# Designing a minibinder against molybdopterin synthase

The target was the catalytic subunit of a bacterial molybdopterin synthase.

Target sequence: MIRIKNTWIEITEAPLSVAAAYEFVVDETCGAVDLFVGTVRNQFEGKAVAALEYHGYAEMGEKVLQTLAERAFQQWNLGKIAIHHRLGLLHLTDISVVIAVSSPHRAESFEACRFIIEEIKKDVPIWKKEHFAEGEAAWKYTNPT

Starting binder: QSEYDVRLMLFAFLAQVVKNQPDAGIRRNAARFHVDHLAKARREDVERLARELMEAVKDPGLYEEAARWIEEFRRSQ

In silico complex, binder last:
């Protein structure tokens, strides 16, 4: 885990907490917090999904996420950033990713939060395997697009 | 550490996953990810990084795929 005054990066097998990410980014100088919460859906490409398995590399992934947070701080006037990603086997509705961003005003937090989720898919060495309700599990290359 | 230094660390790390990971699907994903990130490498590093990937690949099938992906990347430049 990387946790400094304004940034909390964590890739973990433990369940994620939306409340913890929110509480970390709350700041008296910020009037907005934007949250993105990624969850496990019951479908992929028309097939029923029973579970998702995330494989990844926490130490390397956290370094990449830290550079992404630094890019966001350079591009927008932000308060704090939390980026948490879960690894391992996740069931339907489990939380796979939490992004929290605070800023003085709402526009910056919306823009930075969207930027972060889009870039995570491109840059972070985390891949998912879908366990379909019918048939075999298969690794997918999680294309950043 | 600069963003580019971390990107170079990621390239080296992915090559090591390709070389050492026992799961063939994960090796293939790491190789594909490596090639996709060549678009973000500085021009002077591209051919060295591509060579390092190809040296890491043990599987003849993946070797052929990775060589095609790299050639596709070169043509897109």
């Amino acid at each position: 885990m990387i946790r400094i005054k304004n940034t909390w990066i964590e890739i973990t097998e433990a369940p994620l907490s939306v409340a913890a990410a929110y509480e970390f980014v709350v700041d008296e100088t910020c009037g907005a917090v934007d949250l993105f919460v990624g969850t496990v859906r019951n479908q992929f490409e028309g097939k029923a999904v029973a579970a998702l398995e995330y494989h990844g590399y926490a130490e390397m992934g956290e370094k990449v996420l830290q550079t992404l947070a630094e890019r966001a701080f350079q591009q927008w006037n932000l308060g704090k950033i939390a980026i948490h990603h879960r690894l391992g086997l996740l069931h339907l509705t489990d939380i796979s990713v939490v992004i929290a961003v605070s800023s003085p005003h709402r526009a910056e937090s919306f823009e930075a939060c969207r930027f972060i989720i889009e870039e995570i898919k491109k840059d972070v060495p985390i891949w998912k395997k879908e366990h379909f309700a019918e048939g075999e599990a298969a690794w997918k290359y999680t294309n950043p697009t | 550490q600069s963003e580019y230094d971390v990107r170079l660390m990621l390239f080296a790390f992915l090559a090591q996953v390709v070389k050492n990971q026992p799961d063939a699907g994960i090796r293939r994903n790491a190789a594909r990810f490596h090639v996709d990130h060549l678009a973000k490498a500085r021009r002077e590093d591209v051919e060295r990084l591509a060579r390092e990937l190809m040296e890491a690949v043990k599987d003849p099938g993946l070797y052929e795929e990775a060589a095609r992906w790299i050639e596709e990347f070169r043509r897109s430049q």

All structures and binding changes described here were computed predictions, not measurements.

## Candidate 1: Phe13His + Phe33Leu

In the binder's first helix, Phe13 rested on target Tyr57 and Met60. In its second, Phe33 spread across target Lys122 through Pro125, Trp127 and Tyr141. In this binder, the two substitutions boosted predicted binding, and the candidate became the parent.

His13 kept the same partners, Leu33 settled on just Pro125 and Trp127, and binder Leu10 picked up target Val64. Leucine may have fitted more comfortably, but neither substitution could be credited alone.

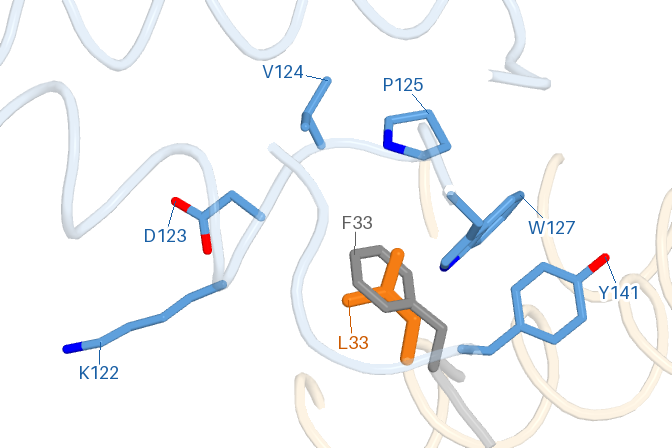
Phe33Leu beside target Lys122 through Pro125, Trp127 and Tyr141, with the old side chain gray, the new one orange and target residues blue. In every panel, a dashed line is a polar contact in that particular model; the text goes by what most predictions agree on, which may be fewer bonds.

## Candidate 2: His13Trp

Binder His13 lay against target Tyr57 and Met60. Basically, His13Trp pushed predicted binding downward, so histidine stayed.

Tryptophan touched the same pair, and binder Glu3 gained contact with target Thr67. These contacts did not explain the decline, though the larger ring may have fitted less easily.

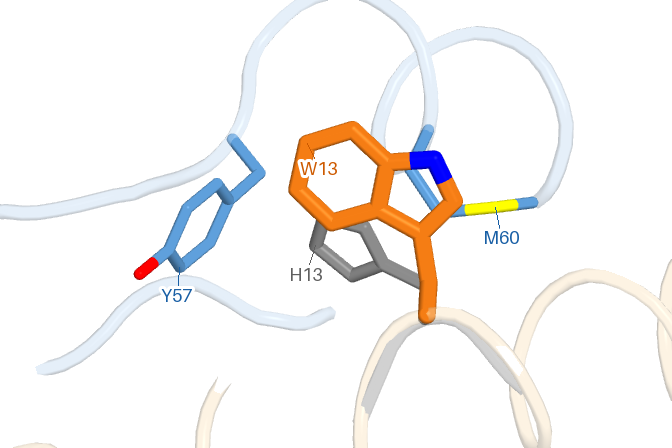
His13Trp beside target Tyr57 and Met60.

## Candidate 3: Ile26Thr

Ile26, in the binder's second helix, sat against target His55, Trp127 and Tyr141. The Ile26Thr variant was predicted to bind much worse and was dropped.

It could not be placed reliably on the target. Plausibly, a smaller, polar side chain covered those aromatic rings poorly.

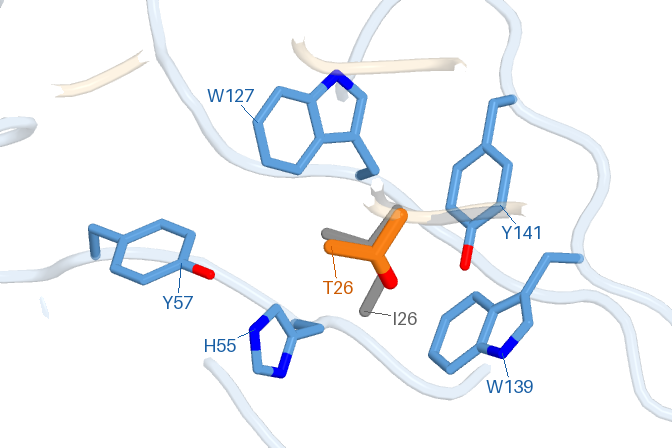
Ile26Thr laid onto the parent's pose, with target His55, Trp127 and Tyr141.

## Candidate 4: Asp23Asn

Asp23, in the loop between those binder helices, leaned on target Trp139 and hydrogen-bonded to it. Modelling Asp23Asn suggested far poorer binding, and aspartate was retained.

Asparagine only grazed Trp139. The two side chains are similar in size, so the charged carboxylate may have been the better hydrogen-bond acceptor here.

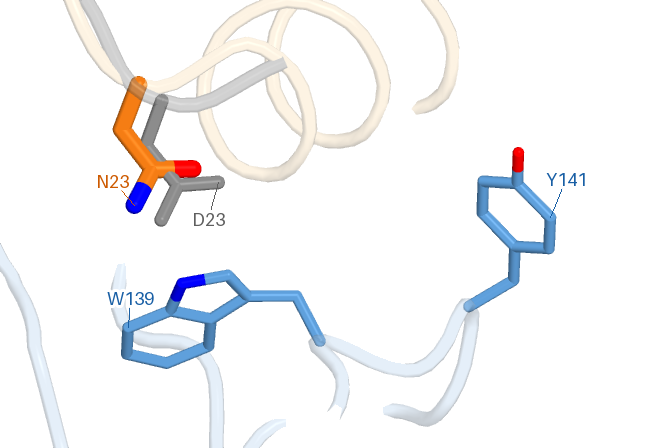
Asp23Asn near target Trp139 and Tyr141.

## Candidate 5: Leu33Ile

Binder Leu33 bridged target Pro125 and Trp127. The computed verdict on Leu33Ile was a severely impaired binder, leaving the parent unchanged.

Isoleucine held Trp127 but lost Pro125. It branches closer to the backbone than leucine, so shape probably mattered more than hydrophobicity alone.

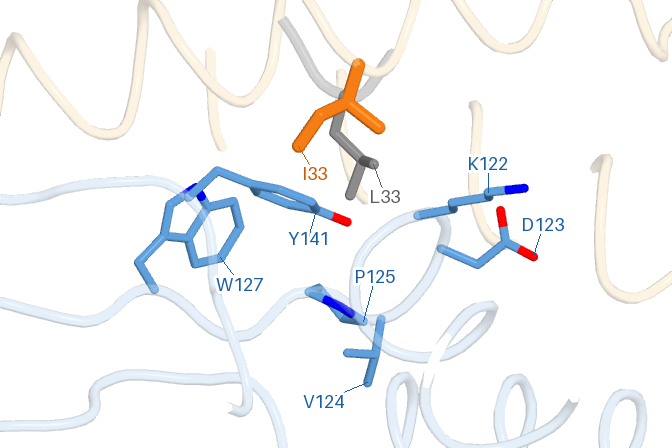
Leu33Ile among target Lys122 through Pro125, Trp127 and Tyr141.

## Candidate 6: Val17Tyr

Val17, in the binder's first helix, touched target Tyr57. Val17Tyr seemed to hurt predicted binding badly and was set aside.

Tyrosine reached target His55, Tyr57 and Trp127 and hydrogen-bonded to His55. However, binder Gln21 lost its hydrogen bond to Tyr57, and binder Ile26 came off Trp127. The large ring apparently made its contacts at its neighbours' expense.

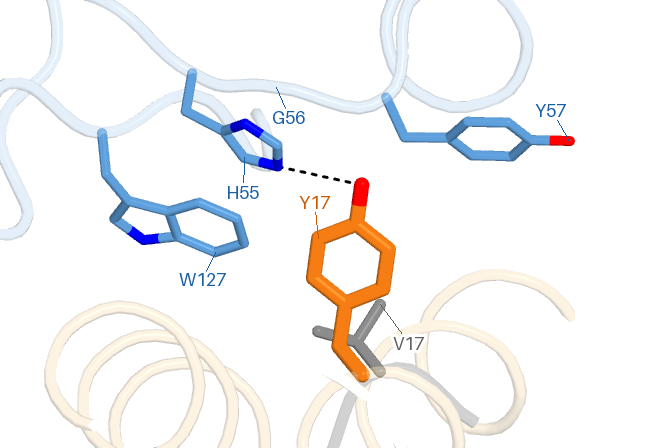
Val17Tyr beside target His55, Gly56, Tyr57 and Trp127.

## Candidate 7: Gln1Asp

Gln1, at the binder's amino terminus, had no stable target contact. In this binder, Gln1Asp did not appreciably alter predicted binding and was not kept.

Aspartate found no steady partner either, as would be expected outside the interface.

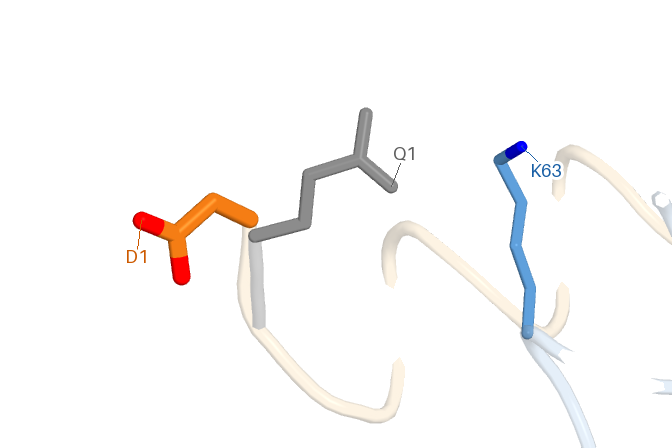
Gln1Asp with target Lys63.

## Candidate 8: Met9Glu

Met9, in the binder's first helix, lay along target Met60 and Lys63. Met9Glu pushed predicted binding upward, and this candidate became the parent.

Glutamate preserved both contacts and added a salt bridge to Lys63, while binder Glu3 gained target Thr67. The likely advantage was a side chain that could still pack through its methylenes while pairing with the lysine's charge.

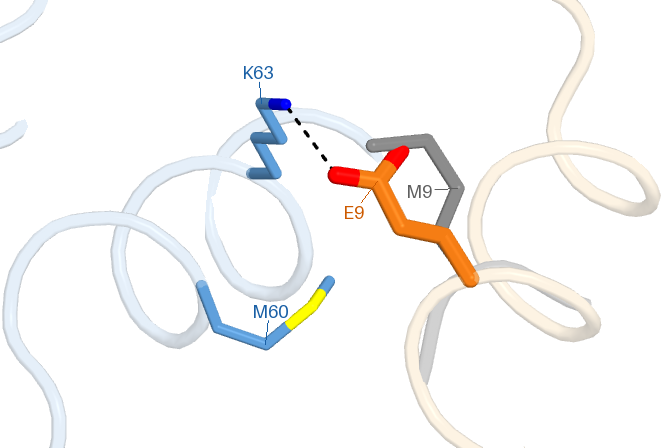
Met9Glu beside target Met60 and Lys63.

## Candidate 9: Gln1Glu

In this parent, binder Gln1 just brushed target Lys63. The Gln1Glu variant was predicted to bind about as well, and glutamine stayed.

Glutamate's contact was equally slight. The terminus was perhaps too mobile to sustain a salt bridge.

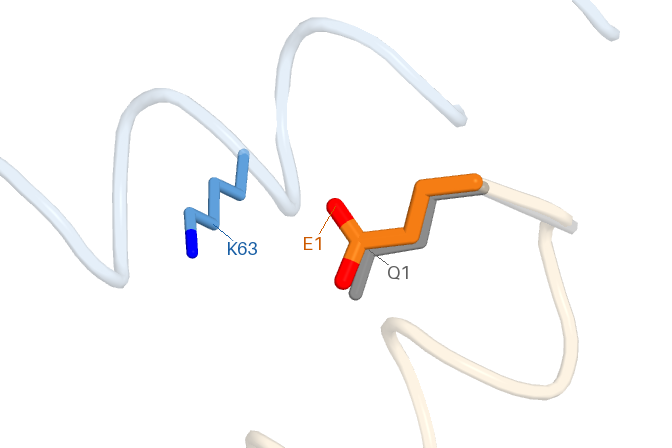
Gln1Glu with target Lys63.

## Candidate 10: Glu9Trp

Binder Glu9 lay against target Met60 and Lys63, forming a salt bridge with the latter. Modelling Glu9Trp suggested much poorer binding, so glutamate remained.

Tryptophan touched target Glu59, Met60 and Lys63 without the salt bridge. Binder Leu14 gained Met60, but binder Val6, Leu10 and His13 lost target Val64, Pro125 and Tyr57, respectively. Besides removing the charge, the substitution probably disturbed how the whole helix sat.

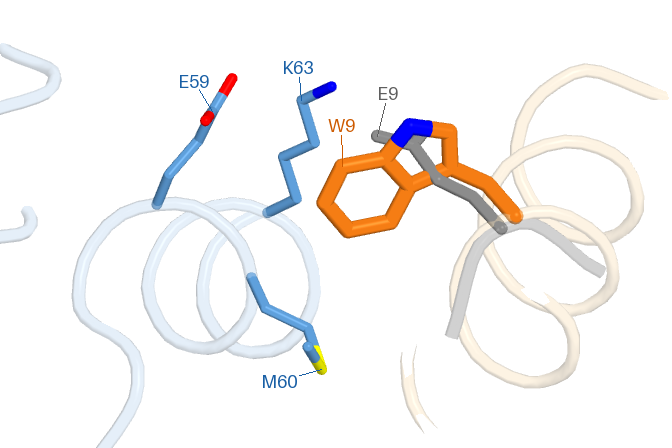
Glu9Trp beside target Glu59, Met60 and Lys63.

## Candidate 11: Leu33Ile

Leu33Ile came up again, now in the parent carrying Glu9, where Leu33 still spanned target Pro125 and Trp127. The predicted verdict was a greatly weakened binder, and leucine stayed.

Isoleucine kept Trp127 but traded Pro125 for target Tyr141. Binder His37 exchanged packing against target Asp123 for a hydrogen bond, and Glu9 lost its packing against target Lys63. Losing Pro125 in both backgrounds suggested that this contact mattered.

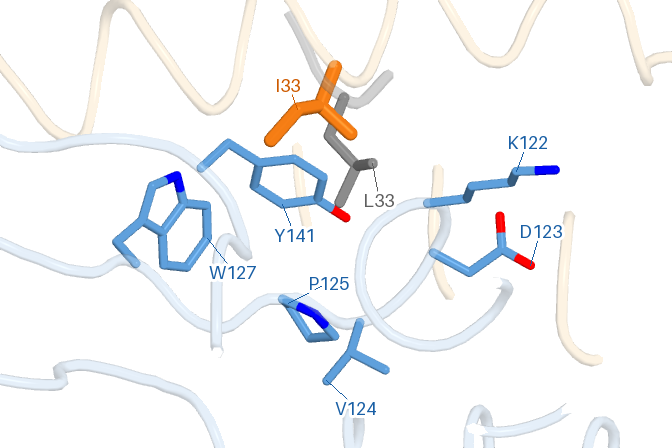
Leu33Ile with target Asp123, Pro125, Trp127 and Tyr141.

## Candidate 12: His37Gln

His37, in the binder's second helix, rested against target Asp123. His37Gln appeared to help predicted binding and was carried into the parent.

Glutamine hydrogen-bonded to Asp123 and to the backbone of target Lys122, and binder Leu33 now reached Asp123 too. The flexible amide presumably met these polar groups at better angles than the ring had.

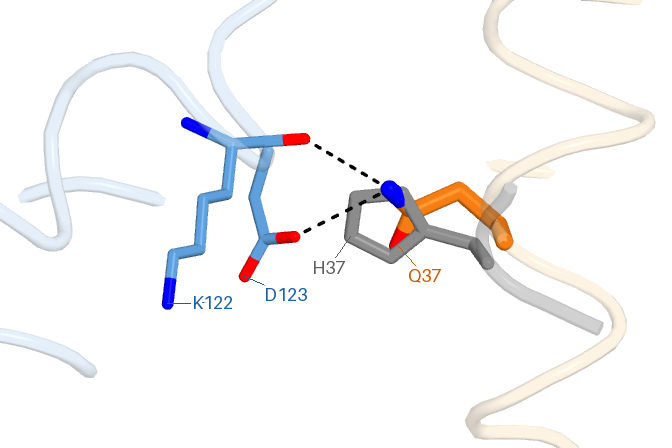
His37Gln beside target Lys122 and Asp123.

## Candidate 13: Asp23Glu + Leu33Val

Binder Asp23 had no persistent target contact in this parent, while Leu33 touched target Asp123, Pro125 and Trp127. In this binder, the pair sharply reduced predicted binding, and neither substitution was kept.

Glu23 formed a salt bridge with target Lys129 and both touched and hydrogen-bonded to target Trp139. Val33 met target Trp127 and Tyr141 but missed Asp123 and Pro125. Valine's resemblance to isoleucine made it the likelier cause, although neither substitution was tested alone.

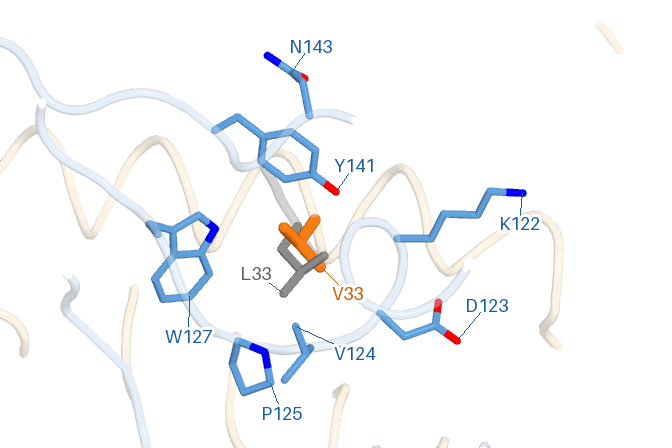
Leu33Val among target Lys122 through Pro125, Trp127 and Tyr141.

## Candidate 14: Asn29Trp

Asn29, in the binder's second helix, sat on target Trp127. Asn29Trp drove predicted binding steeply downward and was discarded.

Tryptophan spread over target Tyr57, Pro125, Trp127 and Tyr141, but binder Leu14, Ile26 and Leu33 lost target Trp127, His55 and Asp123, respectively. Binder Lys40 also came near target Arg71, another positive charge. The ring seemed to act as a wedge in an already filled interface.

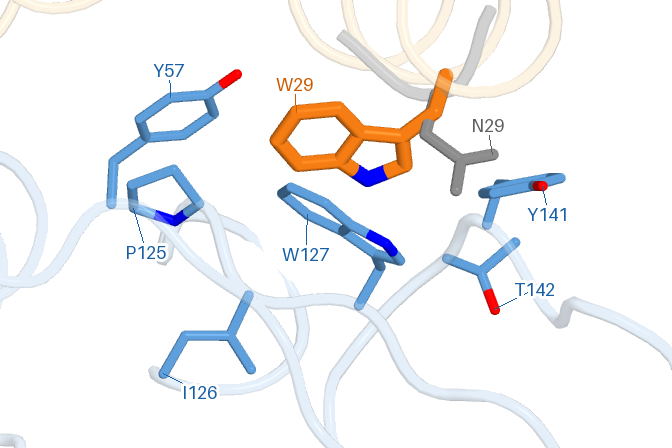
Asn29Trp beside target Tyr57, Pro125, Trp127 and Tyr141.

## Candidate 15: Leu33Lys

Binder Leu33 nestled against target Asp123, Pro125 and Trp127. The Leu33Lys variant was predicted to bind far worse, so the parent stood.

Lysine kept only Trp127 of those partners and hydrogen-bonded to the backbone of target Val124. Elsewhere in the binder, His13 replaced Leu10 on Pro125, Asn29 hydrogen-bonded to Trp127, and Glu9 lost packing against target Lys63. The new bonds probably could not repay the cost of putting a charge on a largely nonpolar patch.

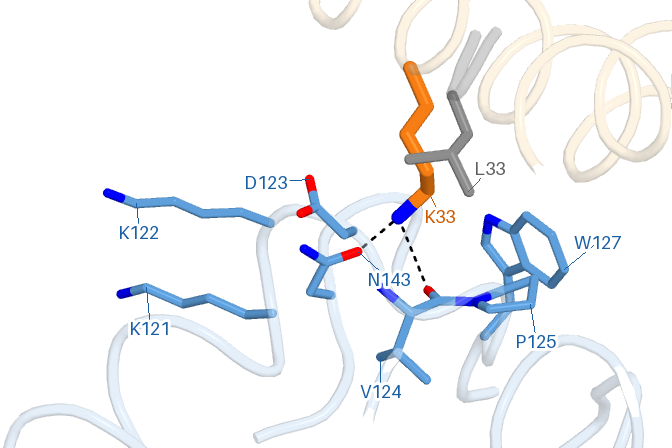
Leu33Lys among target Lys121 through Pro125 and Trp127.

## Candidate 16: Leu10Gly

Leu10, in the binder's first helix, fitted between target Met60, Val64 and Pro125. Leu10Gly looked very damaging to predicted binding and was not adopted.

The binder took a different pose, with Gly10 only skimming target Tyr57 and Trp127. Removing the side chain likely cost a hydrophobic anchor, and glycine may also have loosened the helix.

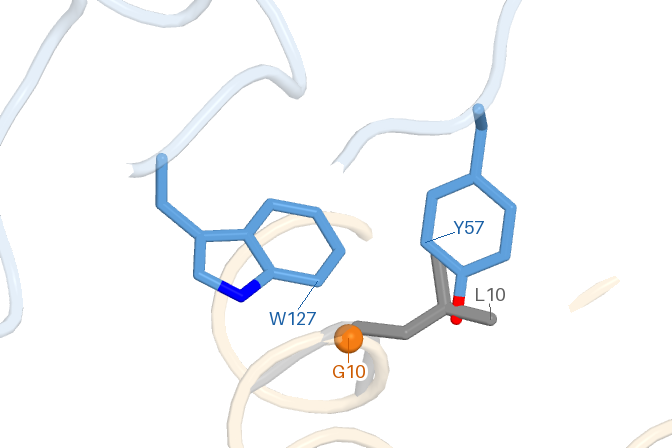
Leu10Gly with the parent laid onto the new pose, beside target Tyr57 and Trp127.

## The final design and what the target wants

Candidate 12 was the best overall. It carried Met9Glu + Phe13His + Phe33Leu + His37Gln and was predicted to bind far better than the start, with a confidently modelled interface.

Final binder: QSEYDVRLELFAHLAQVVKNQPDAGIRRNAARLHVDQLAKARREDVERLARELMEAVKDPGLYEEAARWIEEFRRSQ

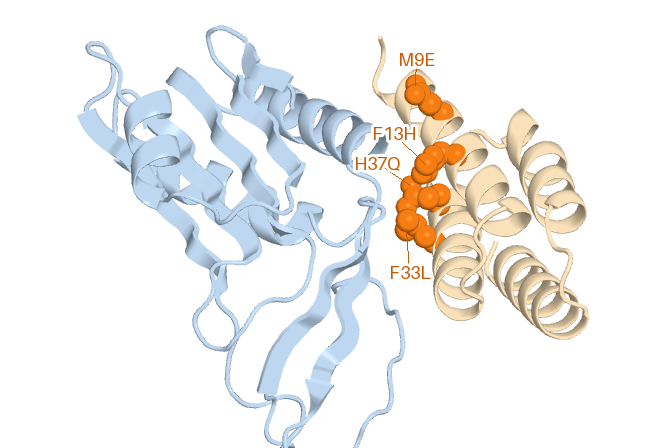
The final complex, with the target pale blue, the binder pale orange and the substituted side chains as orange spheres.

The predictions favored a compact hydrophobic centre, with binder Leu10 against target Met60, Val64 and Pro125, and binder Leu33 spanning target Pro125 and Trp127. Around it, binder His13, Val17, Ile26 and Asn29 covered target His55, Tyr57, Met60 and Trp127 with moderately sized side chains.

At the edges, they favored matched polar groups: binder Glu9 opposite target Lys63, and binder Gln37 bonded to target Asp123 and the Lys122 backbone. Aspartate was preferred to asparagine at binder position 23, although its target contact did not persist. An acid at the binder's amino terminus made little difference.

The predictions argued against tryptophan at binder positions 9, 13 and 29, tyrosine at 17, glycine at 10, threonine at 26, and beta-branching or lysine at 33. Extra contacts from a bulky side chain did not pay when its neighbours lost theirs.